# Side chains at a minibinder's interface with phosphoglycerate mutase

Target, phosphoglycerate mutase from *Leadbetterella byssophila*: MKIGLLRHFKVKAAYPEKFWMRGDEVEEWLDRYDECEDLEVVDLQVGDWDKCYSSPLYRALRTAENVFEGEIITLKELEEFKPRLSRNLKLPFFVWAMYCRFGLKKQKSKFAQKIREVLPLLTQGKVLVVSHYFVMQALERMLVAEGWKKAKEEQMTIYLKP

Starting minibinder: MSLSEILRKLAPYRKDFFELYQKPEDAHEEGRNPEIYVQDFRENIDEDDGEEMINLIFDLAELISFEEFVELVREELSQ

The target site combines helical residues (F94, V95, M98, Y99, R101, F102, K105) with strand residues (W20, L91, P92) and loops (including Y15, F19 and L89). All structures and binding outcomes here are computer predictions, not measurements. Every substitution is in the binder, and each candidate is built from and compared with the current lead, initially the starting design.

## The aromatic residues around the site

Is E to V at position 25 predicted to be better, worse or a tie? A tie, so the lead stands. In helix 1, valine keeps glutamate's contact with target F19 and adds F94. Binder H28 loses its hydrogen bond to the target's E17 backbone, which may offset the extra packing.

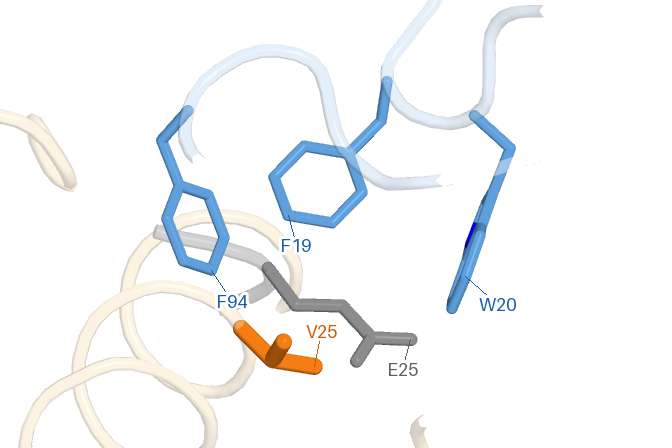
E to V at position 25 beside target F19, W20 and F94, with the old side chain gray, the new orange and the target blue. Here and below, any dashes link polar atoms that lie close in one sampled model; a bond that most other predictions lack is treated as absent in the text.

Are R to M at position 42, G to A at 50 and F to L at 66 likely to harm binding? No, they are likely beneficial, and this candidate becomes the lead. In helix 2, M42 retains contact with target M98 and R101 and adds F102, while removing a positive charge near R101. In helix 3, A50 rests against F102, which glycine only grazed. In helix 4, L66 keeps target W20 and trades K90 for L91. Closer nonpolar packing may explain the joint gain.

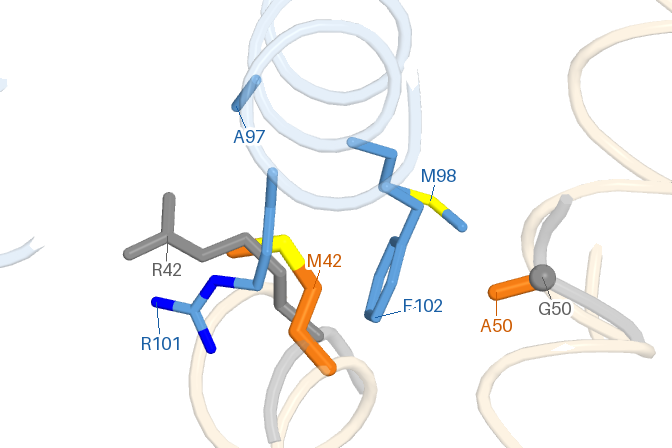
R to M at position 42 and G to A at 50, with target M98, R101 and F102.

Do L to W at position 20, H to Y at 28 and E to W at 35 strengthen the binder's hold? No, predicted binding stays roughly level, and none is kept. In helix 1, the new tryptophan adds target V95, while tyrosine adds Y15, F93 and backbone hydrogen bonds. In helix 2, W35 spreads from target Y15 to A14, F93 and A97. The wider contact brings no clear benefit.

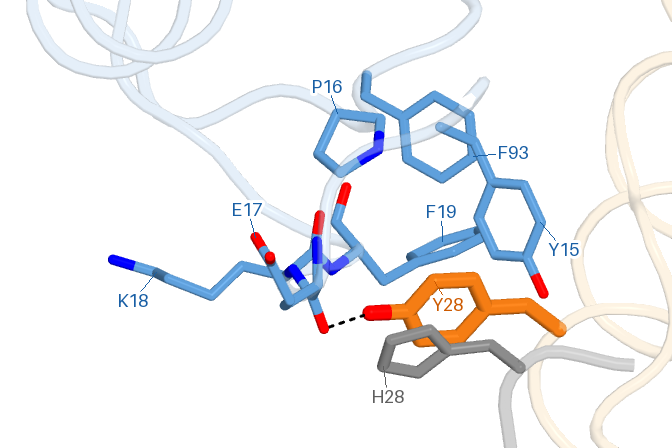
H to Y at position 28, with target Y15, E17, K18, F19 and F93.

Taken together, are F to L at position 18, F to I at 58 and L to H at 63 affinity-enhancing, affinity-reducing or neutral? Affinity-enhancing in the prediction, giving a new lead. Positions 18 (helix 1) and 63 (helix 3) have no steady target contact before or after. In helix 3, F58 touched target R87, L91, V95, W96 and Y99, whereas isoleucine touches only Y99. The contacts do not explain the gain.

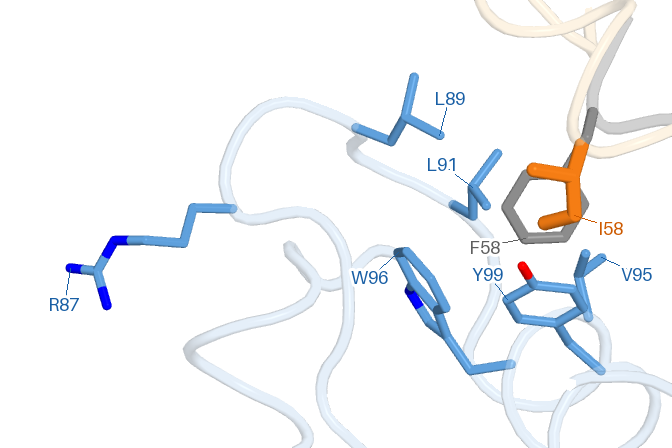
F to I at position 58, with target R87, L91, V95, W96 and Y99.

## Around the target's helical face

Do L to I at position 20, M to L at 42 and A to L at 50 raise, lower or preserve predicted binding? They lower it sharply and are discarded. The candidate has no reliable placement on the target. In the lead, L20 meets target F94 and M98, while M42 and A50 share F102. Altered branching or extra bulk may spoil that fit, but no one substitution can be blamed.

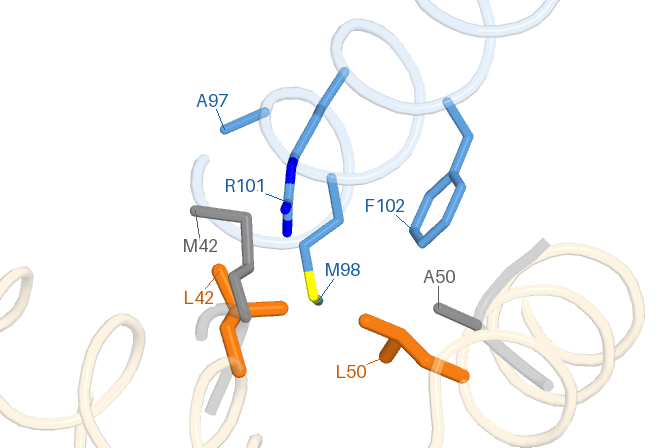
M to L at position 42 and A to L at 50, with target M98, R101 and F102.

What does E to R at position 47 do to predicted binding? Nothing notable, so glutamate stays. Both long side chains lie against target F102 from helix 3, suggesting that the sign of the charge matters little here.

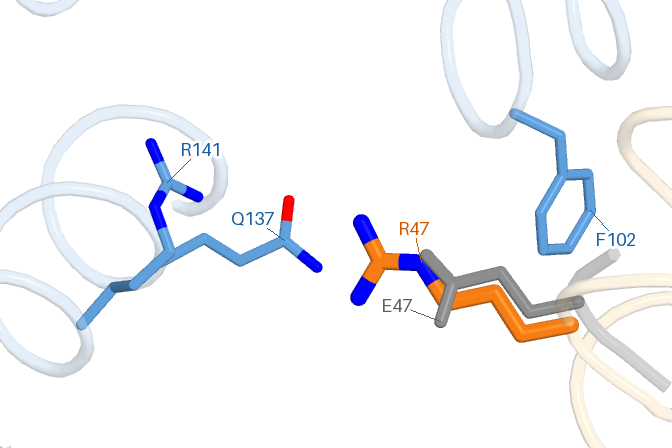
E to R at position 47, with target F102, Q137 and R141.

Do H to V at position 28, E to Y at 35 and V to L at 38 come out better, worse or tied? Far worse in the prediction, so the lead stands. Valine loses histidine's contact with target F19. In helix 2, positions 35 and 38 still meet target Y15 and F94 respectively, but binder P24 loses F94. Larger helix 2 side chains might displace helix 1, though their effect is not isolated.

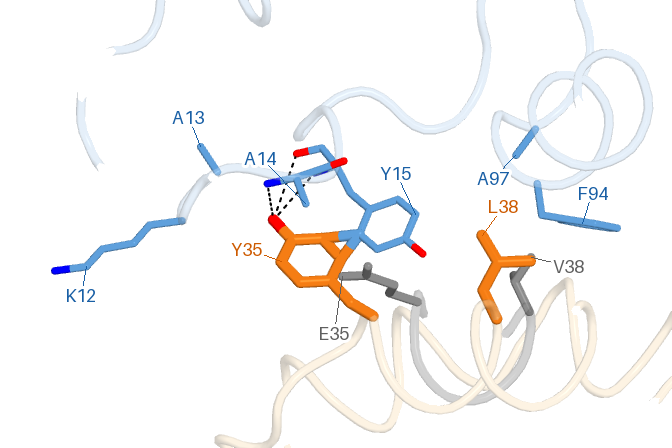
E to Y at position 35 and V to L at 38, with target Y15, F94 and A97.

Is I to D at position 57 likely to harm binding? Yes, likely severely, and it is dropped. No dependable binding arrangement emerges, although this helix 3 isoleucine only brushes target V95. Aspartate may bury a charge in nonpolar surroundings or destabilize the binder itself.

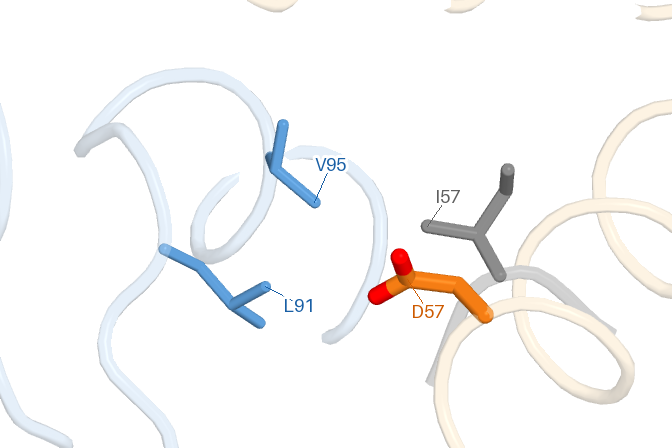
I to D at position 57, with target L91 and V95.

Do M to Y at position 53, I to F at 58 and A to L at 61 strengthen binding? No, predicted binding becomes much weaker, and the lead stays. Along helix 3, Y53 meets target M98 more fully and F58 adds L91, but L61 gives up L89 and scarcely reaches L91. Contacts with target F94, M98 and F102 disappear elsewhere, so the combined bulk may unseat the binder.

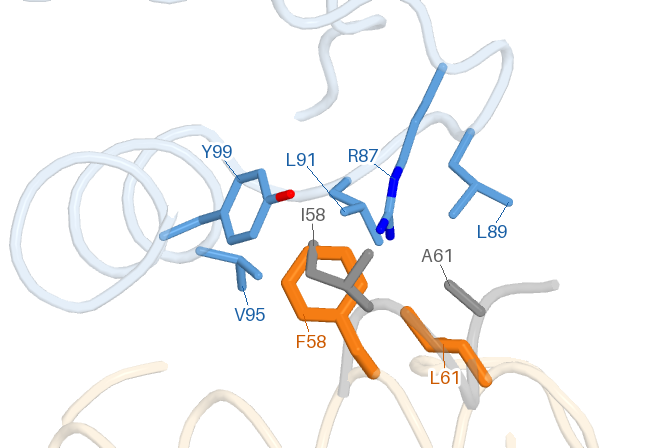
I to F at position 58 and A to L at 61, with target L89, L91 and Y99.

## The helical face and neighboring strands and loops

How do P to L at position 24, A to E at 50 and L to F at 66 affect expected affinity? They greatly reduce it and are not retained. The complex becomes too uncertain to assign contacts. Previously, P24 in helix 1 met target F94, A50 met F102, and L66 met L91 and P92. All three grow, and glutamate may put a charge against the F102 ring, but their effects cannot be separated.

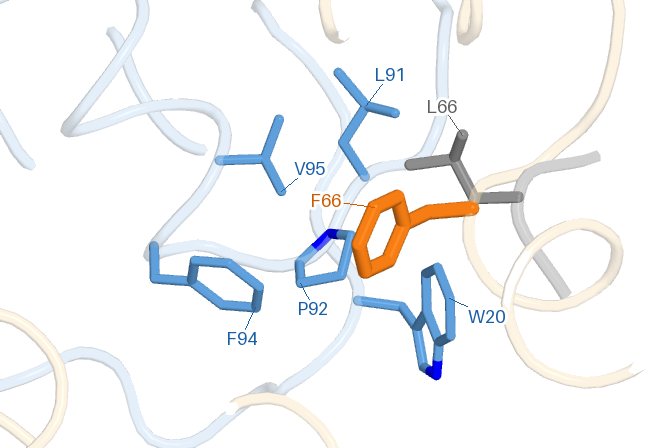
L to F at position 66, with target W20, L91 and P92.

Does A to G at position 50 raise, lower or preserve predicted binding? It lowers it, so alanine stays. Glycine only skims target F102 and M98, and binder E51 also loses F102. A new salt bridge from binder E47 to target R101 does not make up the difference. Alanine's methyl group probably supplies both packing and helix stability.

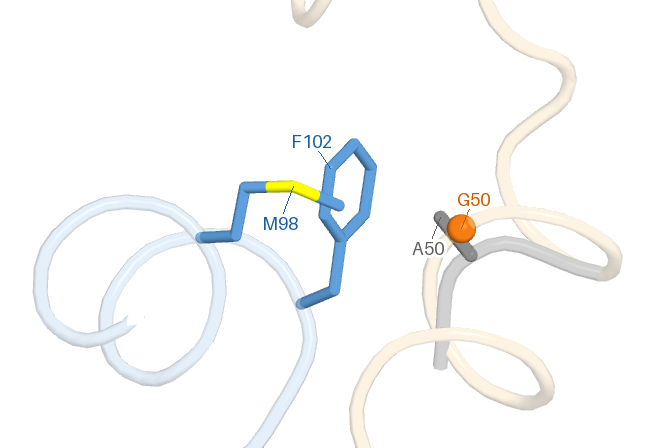
A to G at position 50, with target M98 and F102.

What do P to G at position 34, I to D at 58 and E to V at 62 do to predicted binding? They weaken it greatly, and the lead stands. No convincing complex forms in the model. The original residues touch target Y15, Y99 and L89, respectively. Glycine may loosen helix 2, while aspartate brings charge to a nonpolar contact on helix 3.

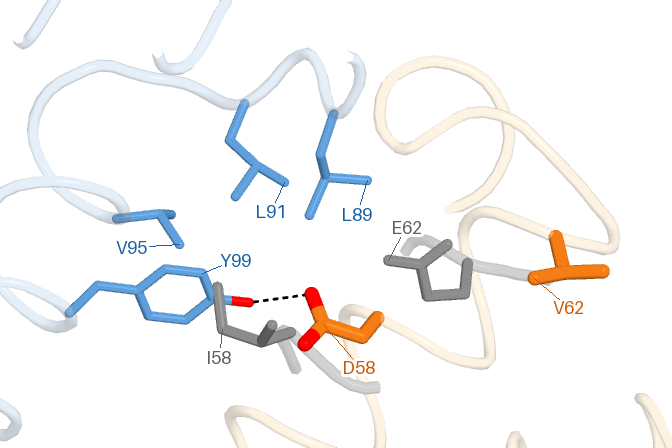
I to D at position 58 and E to V at 62, with target L89, L91, V95 and Y99.

Are L to G at position 20, F to Y at 41 and E to R at 62 predicted to be better, worse or a tie? Far worse, so none carries forward. The binder's placement is again uncertain. Glycine removes the side chain covering target F94 and M98, tyrosine adds a hydroxyl where helix 2 meets M98, and arginine reverses the charge beside L89. Any could contribute.

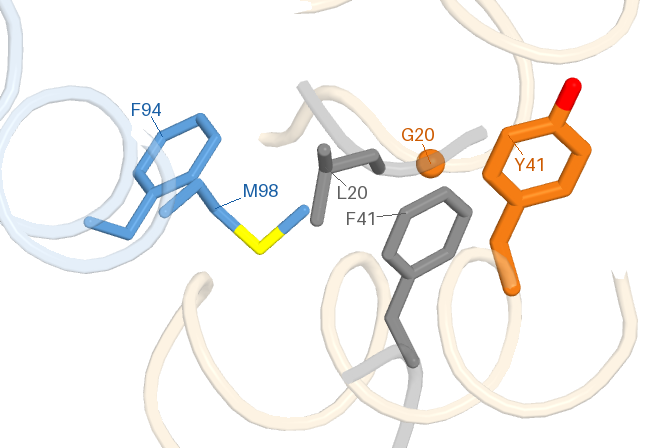
L to G at position 20 and F to Y at 41, with target F94 and M98.

Is P to V at position 24 likely to harm binding? No, it is likely beneficial, and becomes the lead. Valine keeps the contact with target F94. Binder F17 now reaches target F94, V95 and M98, although binder E35 leaves Y15. Replacing proline, which lacks a backbone NH, may let helix 1 settle against this hydrophobic patch.

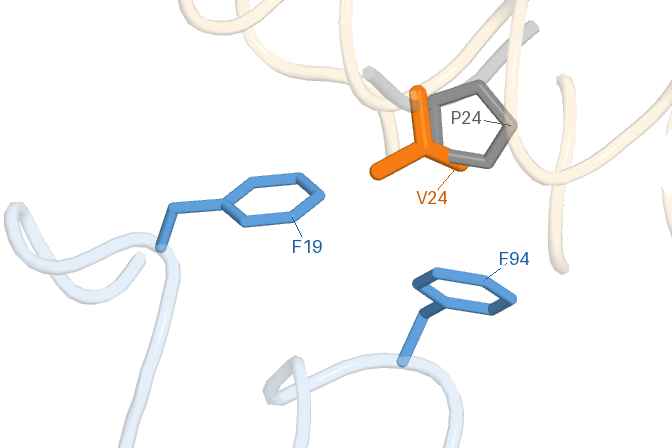
P to V at position 24, with target F19 and F94.

Does I to F at position 58 strengthen binding? No, predicted binding stays about the same, and isoleucine remains. Phenylalanine keeps target Y99 and adds L89, L91 and W96 without clear benefit. This reversal cautions against attributing either the earlier gain with isoleucine or the earlier loss with phenylalanine to position 58 alone.

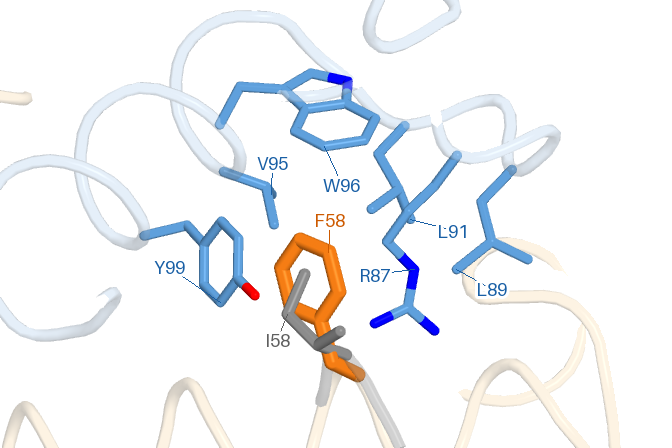
I to F at position 58, with target L89, L91, W96 and Y99.

## The whole interface

The best design overall: MSLSEILRKLAPYRKDFLELYQKVEDAHEEGRNPEIYVQDFMENIDEDDAEEMINLIIDLAEHISLEEFVELVREELSQ

It carries L18, V24, M42, A50, I58, H63 and L66. Its predicted binding is far better than the starting design's, and its interface is modelled with confidence.

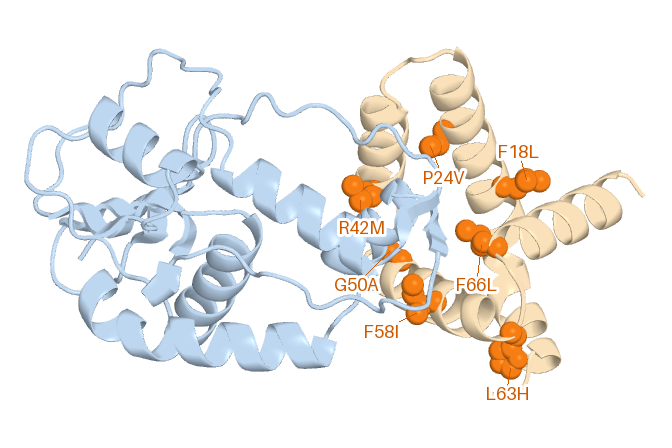
The final complex, with the target pale blue, the binder pale orange and side chains that differ from the start as orange spheres.

The predictions favor well-fitted nonpolar side chains over the target's F94, V95, M98, Y99 and F102, supplied by binder F17, L20, V24, V38, F41, M42, A50, M53, I54 and I58. At the edges, binder Y21, E25 and H28 meet target F19, L66 meets W20, L91 and P92, and E51 forms a salt bridge with K105.

Single substitutions give the firmest guidance: valine over proline at 24, alanine over glycine at 50, and isoleucine over aspartate at 57. Position 58 accepts isoleucine or phenylalanine, 47 glutamate or arginine, and 25 glutamate or valine. Support for M42 and L66 comes only in combination. The predictions argue against putting charge into the hydrophobic patch, enlarging several helix 3 side chains at once, or adding contacts for their own sake.